# Mutating a minibinder against a deazaflavin-dependent oxidoreductase

The starting design was a largely helical, 77-residue minibinder set against a nitroreductase family deazaflavin-dependent oxidoreductase from Actinomycetes. All structures and binding changes described here were computed, and none was measured experimentally.

Target sequence: MPEETGAARRRKVRRLQRYLINPPLVLALRLGVLPGHALLETTGRRTGRRRRTIVGVRLEGKVLWLVAEQGSHAGYVRNLMANPEIKVFHERRWYRATAALDPDTDPEALLDAWPDARHARNVRRFGTDLKVIRVEVAEPAT

Starting binder sequence: MSEEDLRYLAEQARVFNARHPDALAESDIQPDGPGQRDEAARIALLVIAAVLGSERVRALAEALTEEDLERLVDYLP

A model of the two together, with the target as the first chain:
């Protein structure tokens, strides 16, 4: 199989996300029929650039739990580590939220109890540096 | 998955996007990682199937593999 350049691979991933994956998920999130997911908006500390990421979540009271597959290698994780004040879209609206890595919660234990077993399996299968993120949801942002 | 199946899925995605331009406009979103991407692709196709009323899309979504997904990108814009 021919080797792809990193840039070519990233372009393929962006096309897949933009034209196949994200539009149905955005619609489903807006309609409130995708409860196991949320959209996070994080901000680059140095650049101010906003980044939106769809993640699988487990809701527990005012806390959304997620397991980042790539740990701090993911841009949205680096963003929230630098600026914990984020926005989260769930339950059909944007909320202000505070996000932090939670090193005291075992990612394997959290995944063992995950409501969607397929999600948990995929995170385990493809994750290279599993990190637990705790998102405390606050007041509506808009 | 056959080339015919892949082209059909890409066509159904194009139909979905044409009918939901606001969702498409908001869809330049970065992924978390490959595991969540693959899970999201299956869910996305199931949403497309439900919205467009296509049993064929639903069945293909349930059979989707990582290799199928990588091949599918060649039929997208």
């Amino acid at each position: 199989m021919p080797e792809e350049t990193g840039a070519a691979r990233r372009r393929k991933v962006r096309r897949l996300q933009r034209y196949l994956i994200n539009p149905p998920l955005v619609l489903a999130l807006r309609l409130g029929v995708l409860p196991g997911h949320a959209l996070l908006e994080t901000t680059g500390r140095r650049t101010g650039r906003r980044r939106r990421t769809i993640v699988g979540v487990r809701l527990e009271g005012k806390v959304l739990w997620l397991v980042a597959e790539q740990g701090s290698h993911a841009g949205y994780v680096r963003n929230l580590m630098a600026n914990p004040e984020i926005k989260v879209f769930h339950e059909r609206r944007w909320y202000r939220a505070t996000a932090a890595l939670d090193p005291d919660t075992d990612p394997e234990a959290l995944l063992d109890a995950w409501p969607d077993a397929r999600h948990a399996r995929n995170v385990r299968r493809f994750g290279t540096d599993l990190k637990v993120i705790r998102v405390e949801v606050a007041e509506p942002a808009t | 998955m056959s080339e015919e199946d892949l082209r059909y899925l890409a066509e159904q995605a194009r139909v979905f996007n044409a009918r939901h331009p606001d969702a498409l406009a908001e869809s330049d979103i970065q992924p978390d990682g490959p595991g969540q991407r693959d899970e999201a692709a299956r869910i996305a196709l199931l949403v497309i199937a439900a919205v467009l009323g296509s049993e064929r899309v639903r069945a293909l979504a349930e059979a989707l593999t990582e290799e199928d997904l990588e091949r599918l990108v060649d039929y997208l814009p």

The binder gathered around a helical, mostly nonpolar stretch of the target running from Leu16 to Leu27. Binder Phe16, in helix 1, lay against target Pro23, Pro24 and Leu27. Helix 3 covered target Ile21, Pro24 and Leu25, and helix 5 met target Leu16 and Leu20. The binder loop containing Ile29 and Gln30 followed the target strand around Arg52, while the beginning of helix 3 reached a more polar region around target Glu69 and His119.

Each mutant was built from, and compared with, the best design up to that point, called the baseline.

## A40L

Replacing Ala40 in binder helix 3 with leucine gave a better predicted binder. The alanine had only grazed target Ile21 and Leu25, whereas leucine rested against both Leu25 and Ile54. Binder Gln30 gained a backbone hydrogen bond with target Ile54, although binder Gln36 lost its bond to target Gly56. The larger side chain probably filled a nonpolar gap between the target's helix and strand. A40L became the baseline.

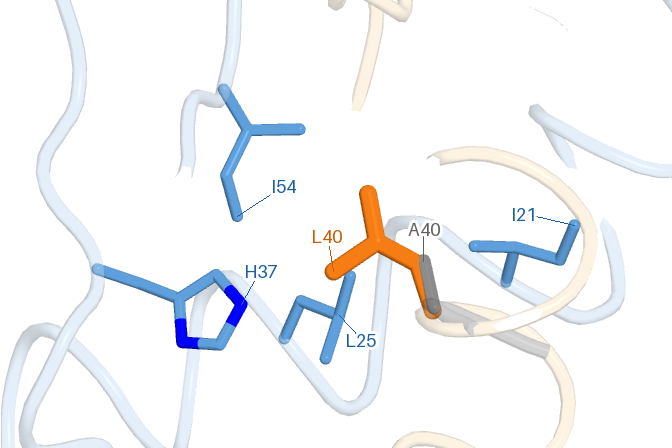
A40L, with the old side chain in gray, the new one in orange, and target Ile21, Leu25, His37 and Ile54 in blue. Here and below, any dashes link polar atoms that lie close in one sampled model; only those that persist from model to model count as bonds in the text.

## L24F, E26F and V51W

Predicted binding was unchanged by L24F, E26F and V51W together. In binder helix 2, residue 24 moved its contact from target Tyr19 to Pro23. Loop residue 26 exchanged a salt bridge with target Arg30 for packing against Val26 and Arg52, and Trp51 in helix 3 reached target Leu27 more fully than valine had. Binder Ala23 and Ser27 lost some packing, so gains and losses may have cancelled. The mutations were not kept.

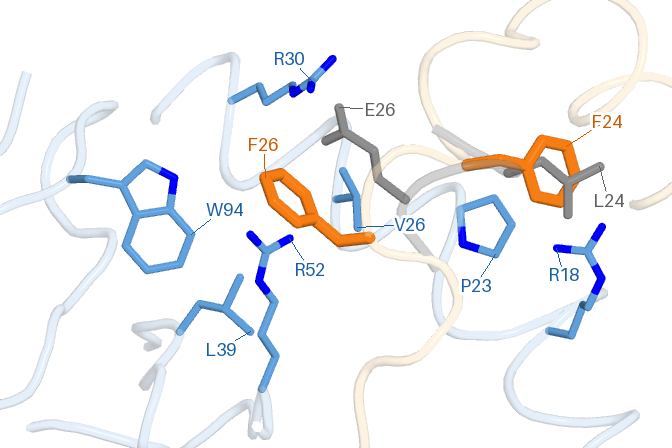
E26F and L24F with target residues including Pro23, Val26, Arg30 and Arg52.

## F16Y, Q36R and E66W

The mutant combining F16Y, Q36R and E66W was predicted to bind worse and was dropped. Binder Tyr16 still met target Pro23 and Pro24 but no longer Leu27. In helix 3, Arg36 formed hydrogen bonds to target His37 and His119 but lost the backbone bond to Glu69. Trp66 in helix 5 found no lasting partner, where glutamate had brushed target Phe126. The bulkier residues may have disturbed the fit, but none could be blamed individually.

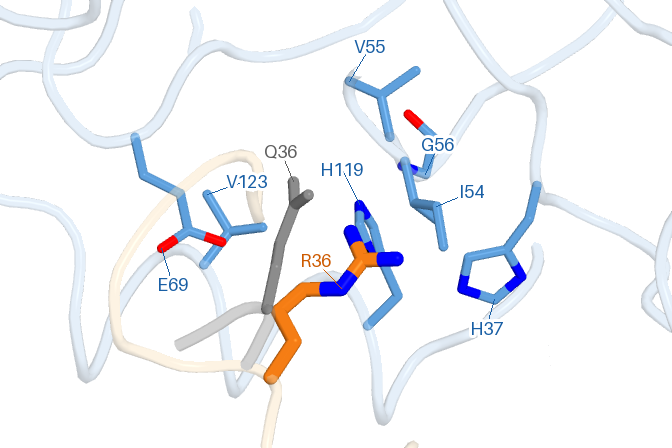
Q36R with target residues including His37, Val55, Glu69 and His119.

## L69I

L69I, in binder helix 5, made no appreciable difference to predicted binding. Both isomers lay against target Leu16, suggesting that this nonpolar contact was insensitive to where the side chain branched. Leucine was retained.

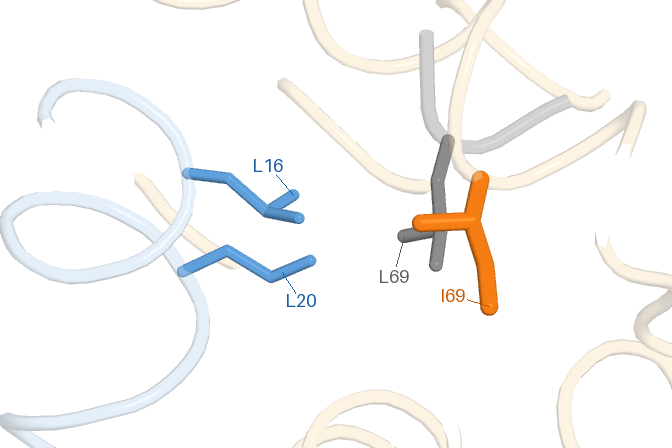
L69I beside target Leu16 and Leu20.

## E39D

With E39D, predicted binding stayed about the same. Glu39 in binder helix 3 had hydrogen-bonded to target His119; the shorter aspartate gave up that bond and leaned against target Arg118. Both acids sat near target Asp116, so any repulsion presumably persisted. The baseline kept glutamate.

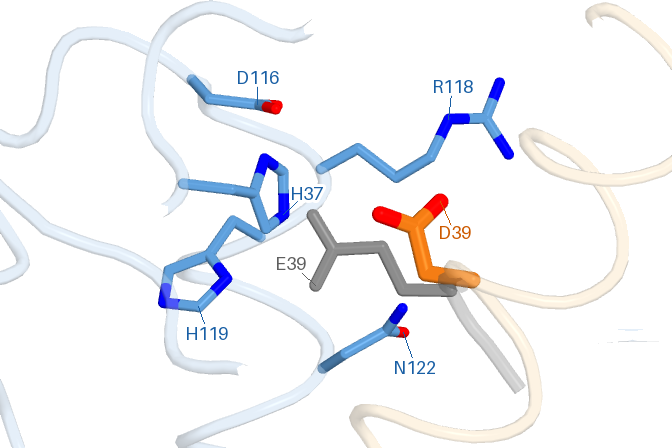
E39D among target His37, Asp116, Arg118, His119 and Asn122.

## Q30F

The loop mutant Q30F was predicted to bind about as well as the baseline and was not adopted. Phenylalanine added contact with target Arg51 and preserved the hydrogen bonds to target Arg52 and Ile54. These bonds joined backbone to backbone, which probably explained why so different a side chain was tolerated.

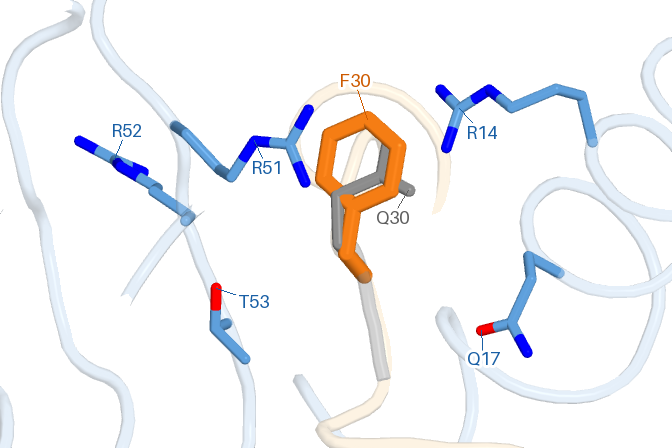
Q30F with target Arg14, Gln17, Arg51, Arg52 and Thr53.

## A13D

A13D, in binder helix 1, was predicted to destabilize the complex severely. Alanine had made only glancing contact with target Tyr19 and Leu20. Aspartate held no consistent contact, and the binder shifted position, taking its Phe16 away from target Pro23, Pro24 and Leu27. A carboxylate is costly to remove from water, and the original arrangement probably could not accommodate one beside this nonpolar surface. Alanine stayed.

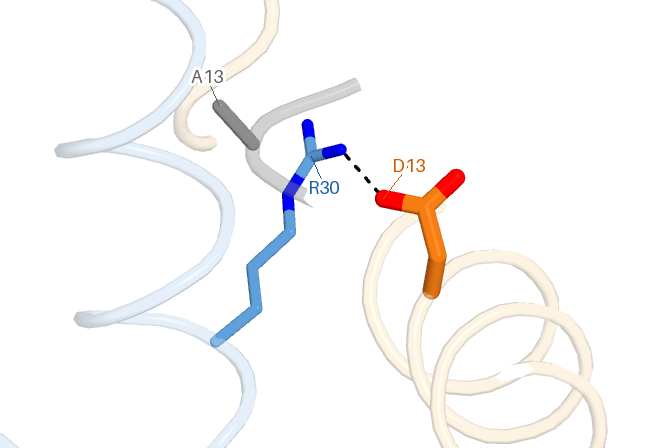
A13D and target Arg30, with the old binder superimposed on the new pose.

## E26H, I29T and E70H

Together, E26H, I29T and E70H left predicted binding unchanged. Binder His26 replaced the salt bridge to target Arg30 with a hydrogen bond, and His70 in helix 5 bonded to target Lys12, which glutamate had scarcely reached. In the loop, Thr29 added a hydrogen bond to target Asn22 but lost isoleucine's packing against Leu39, Thr53 and Ile54. New polar contacts may have offset the lost packing. The baseline stood.

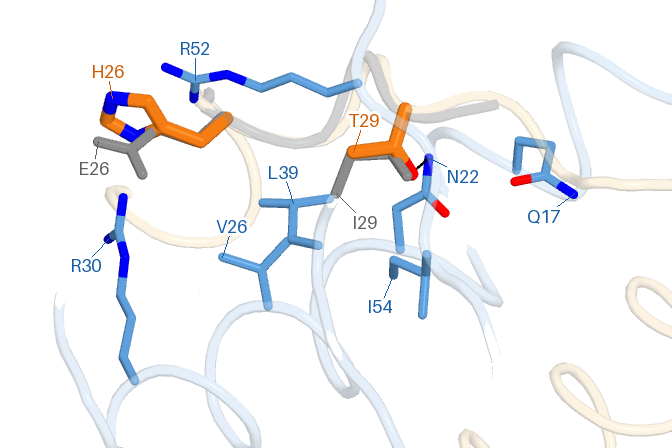
I29T and E26H with target residues including Asn22, Arg30, Leu39, Arg52 and Ile54.

## P77D

P77D, at the binder's C-terminus, gave neither a better nor a poorer predicted binder. Proline had rested on target Tyr19 and made a backbone hydrogen bond to Arg15, while aspartate only skimmed both. These terminal contacts apparently contributed little. The mutation was set aside.

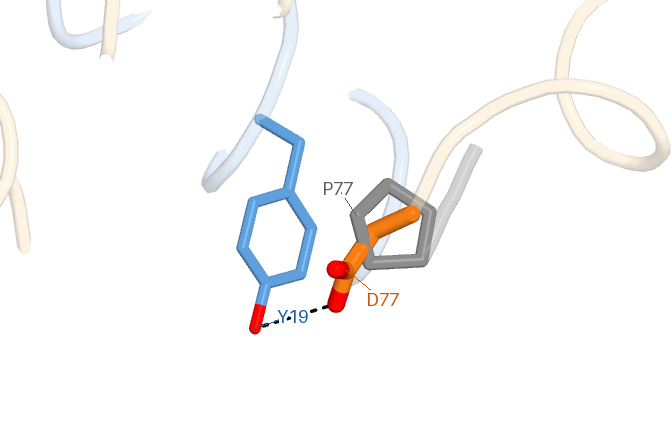
P77D next to target Tyr19.

## I48V

Predicted binding held steady with I48V in binder helix 3. Valine, one carbon smaller, still reached target Pro24, so the extra bulk of isoleucine seemed dispensable. A salt bridge also appeared between binder Glu62 and target Arg118. Isoleucine remained in the baseline.

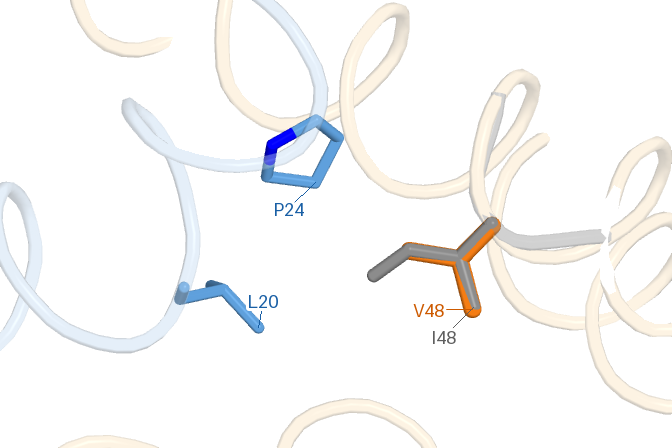
I48V with target Leu20 and Pro24.

## P34A, R37I and E66A

Combining P34A, R37I and E66A reduced predicted binding. In binder helix 3, Ile37 made firmer contact than arginine with target Val13, Gln17 and Ile21, while residue 34 stayed at the fringe of target Glu69. Binder Ala66 lost a faint contact with target Phe126. The cost may have arisen in the binder loop, where Ser27 lost its hydrogen bond to target Asn22 and Ile29 left target Ile54, but the responsible mutation was unclear. None was kept.

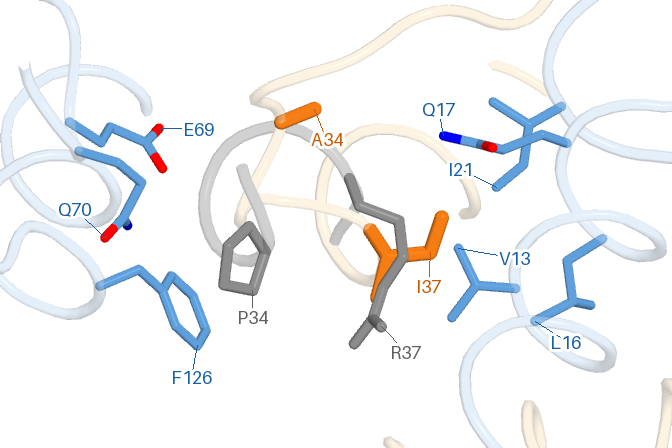
R37I and P34A with target residues including Val13, Gln17, Ile21 and Glu69.

## R42Y

R42Y, in binder helix 3, improved predicted binding. Arginine had lain against target Arg118, bringing like charges together. Tyrosine maintained the contact without the charge, and binder Gln36 gained contact with target Val55. Relief of repulsion was a likely explanation, and an aromatic ring is also a good general partner for an arginine side chain. R42Y joined A40L in the baseline.

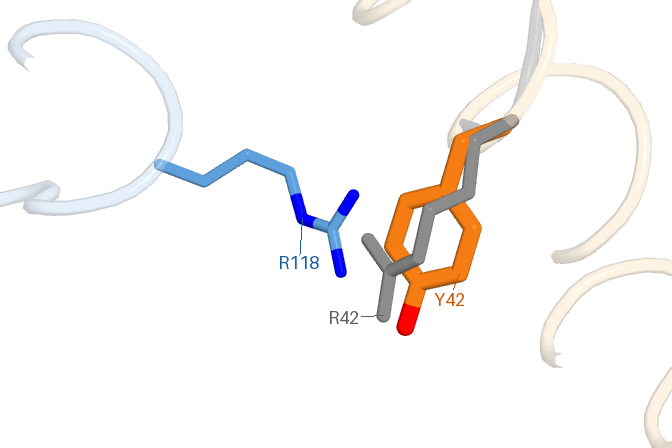
R42Y beside target Arg118.

## E39S

The E39S mutant matched the new baseline in predicted binding. Binder Glu39 had hydrogen-bonded to target His37 and His119 while sitting near the like-charged Asp116; serine bonded to target Asn122 instead. Removing the charge may have compensated for the lost bonds, although the similar result with E39D suggested a generally permissive position. Serine was not carried forward.

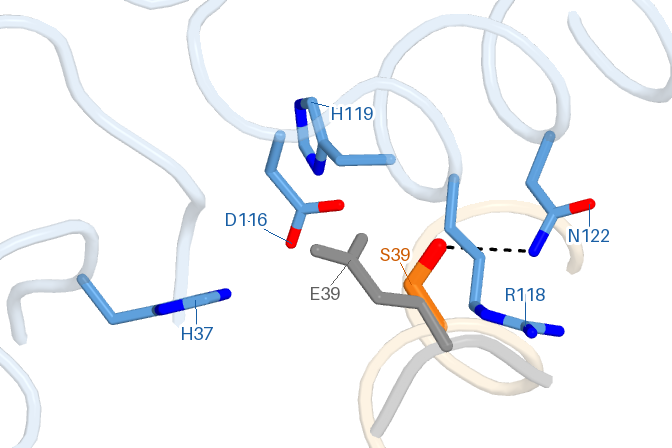
E39S among target His37, Asp116, Arg118, His119 and Asn122.

## Y42F, A44E and I48A

Y42F, A44E and I48A, all in binder helix 3, produced a much poorer predicted binder. Phe42 still met target Arg118, but neither Glu44 nor Ala48 retained contact with target Pro24, and Glu44 placed a charge against target Ile21. Disruption of this nonpolar patch was a plausible cause, though the mutations were not tested separately. All were discarded.

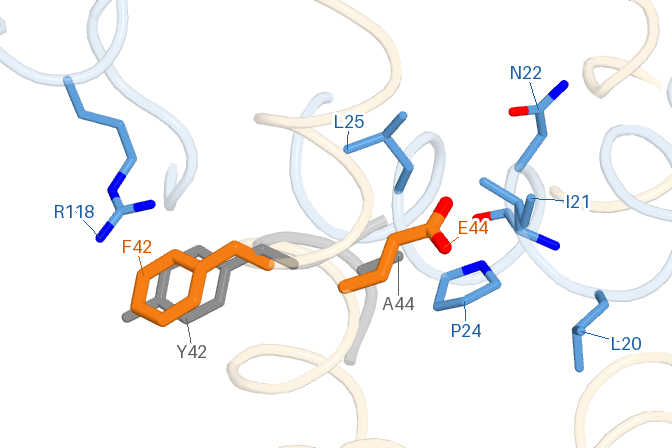
A44E and Y42F with target residues including Ile21, Pro24, Leu25 and Arg118.

## I29A, D32F and G35Q

With I29A, D32F and G35Q, predicted binding was greatly reduced. Binder residue 29 left target Leu39 and the Arg52 to Ile54 strand for Arg14. Binder Phe32 had no stable partner, whereas aspartate had hydrogen-bonded to target Tyr76 and the Glu69 backbone. Gln35 in helix 3 met target Phe126 in place of Glu69. Binder Gln30 also lost its backbone pairing, suggesting that the combination dislodged the loop. The baseline was retained.

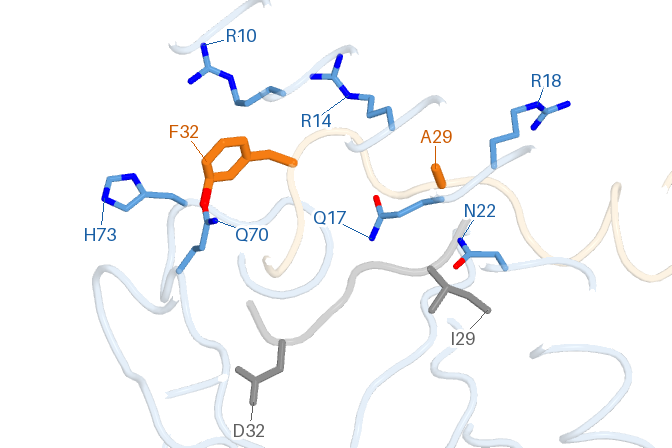
D32F and I29A with target residues including Arg14, Gln17, Asn22 and Gln70, the old binder overlaid on the new pose.

## P31S, D38L and V47I

The combination of P31S, D38L and V47I was predicted to stabilize the complex. In the binder loop, Ser31 hydrogen-bonded to target Gln17, which proline had simply rested against. In helix 3, Leu38 settled against target Phe126, which aspartate had hardly reached, and Ile47 preserved valine's contact with target Pro24. A hydroxyl beside an amide and a leucine beside a ring were both plausible gains, but their contributions could not be separated. All three mutations entered the baseline.

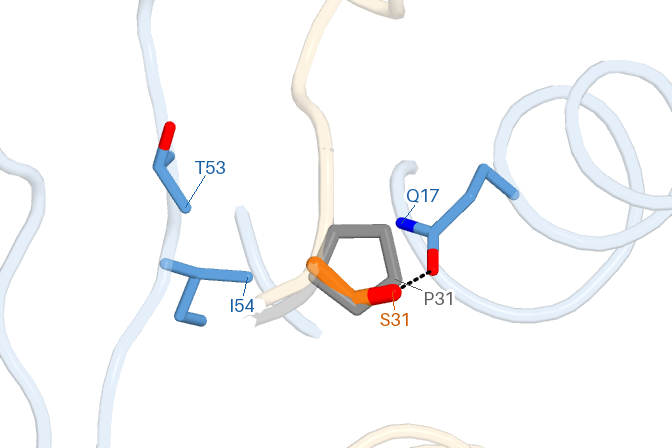
P31S with target Gln17, Thr53 and Ile54.

## L76I

L76I, near the binder's C-terminus, had essentially no effect on predicted binding. Leucine had touched target Leu16 and made a backbone hydrogen bond to Arg15. Isoleucine lost that bond but spread across target Arg15, Leu16, Tyr19 and Leu20. The wider packing may have been balanced by losses, including the salt bridge from binder Glu26 to target Arg30. Leucine stayed.

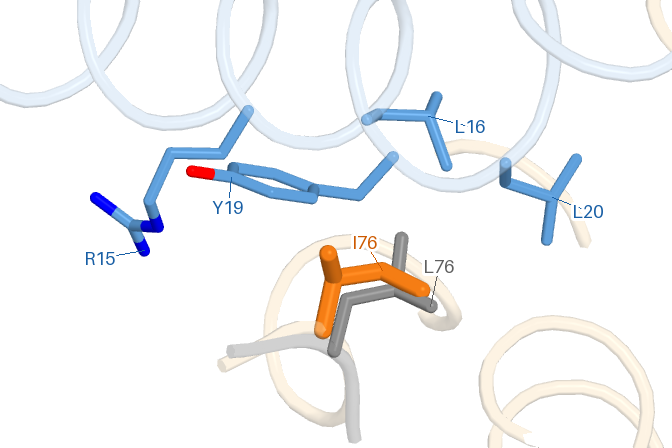
L76I with target Arg15, Leu16, Tyr19 and Leu20.

## E26D

Shortening a binder loop residue through E26D left predicted binding where it was. Aspartate kept the salt bridge to target Arg30 and added one to Arg52. Ion pairs must compete with water and often yield little net benefit, which may have applied here. The mutation was not adopted.

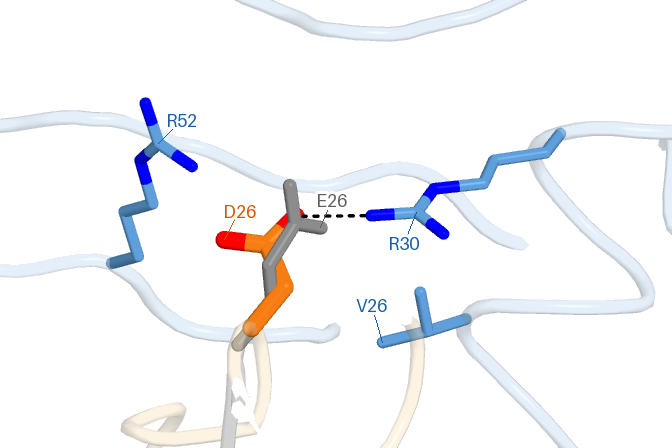
E26D with target Val26, Arg30 and Arg52.

## I29V, Q36E and V73K

The mutant carrying I29V, Q36E and V73K was a poorer predicted binder. Binder Val29 preserved isoleucine's contacts. Binder Glu36, however, lost the hydrogen bond to the backbone of target Val67 and the packing against His119 and Val123. Lys73 in helix 5 gained contact with target Val13 but lost a backbone bond to Arg15. Placing an acid near target Glu69 and a base near target Lys12 may have been unfavorable, though neither change was isolated. The mutant was dropped.

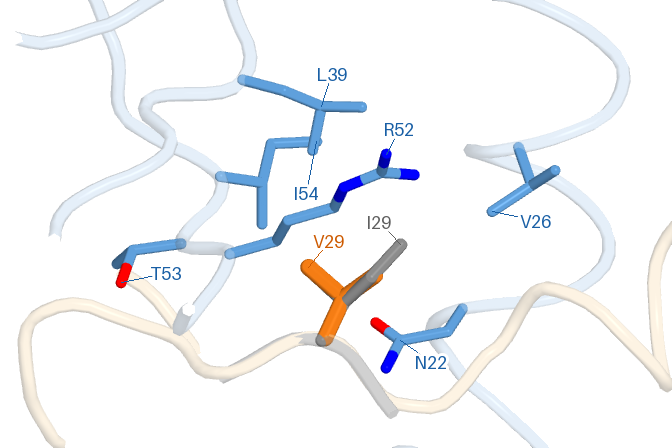
I29V with target residues including Asn22, Leu39, Arg52, Thr53 and Ile54.

## The resulting design: P31S, D38L, A40L, R42Y and V47I

The best design overall carried these five mutations. It was predicted to bind far better than the starting design, and its interface was modelled with confidence.

Final binder sequence: MSEEDLRYLAEQARVFNARHPDALAESDIQSDGPGQRLELAYIALLIIAAVLGSERVRALAEALTEEDLERLVDYLP

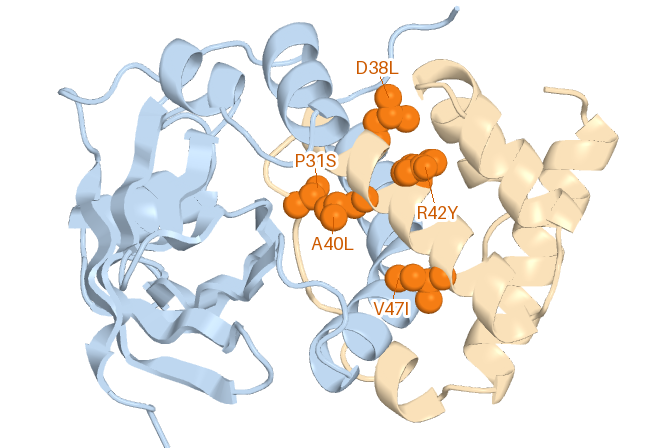
The whole final complex, with the target in pale blue, the binder in pale orange and the side chains that differ from the start as orange spheres.

## What the predictions favored

The predictions favored nonpolar cover for the target's Leu16 to Leu27 stretch, supplied by binder Phe16, a small Ala44, and larger aliphatic residues at 40, 43, 47, 48, 69 and 72. The clearest individual gains came from binder Leu40, spanning target Leu25 and Ile54, and from an uncharged binder Tyr42 beside target Arg118. A hydrogen-bonding Ser31 and a nonpolar Leu38, facing target Gln17 and Phe126 respectively, were favored as a group with binder Ile47.

The best models also kept the binder's backbone at residue 30 paired with the target strand, with binder Ile29 packed alongside and Asp32, Gly35 and Gln36 hydrogen-bonded around target Glu69. Binder positions 26, 30, 39, 76 and 77 tolerated the substitutions tried, and extra contacts there brought no predicted gain.

The clearest thing to avoid was an acid in place of binder Ala13, despite how lightly that alanine touched the target. Evidence from combined mutations also argued, less directly, against a charge at binder position 36, 44 or 73, a side chain at 48 too short to reach target Pro24, and bulky replacements at binder positions 32 and 35.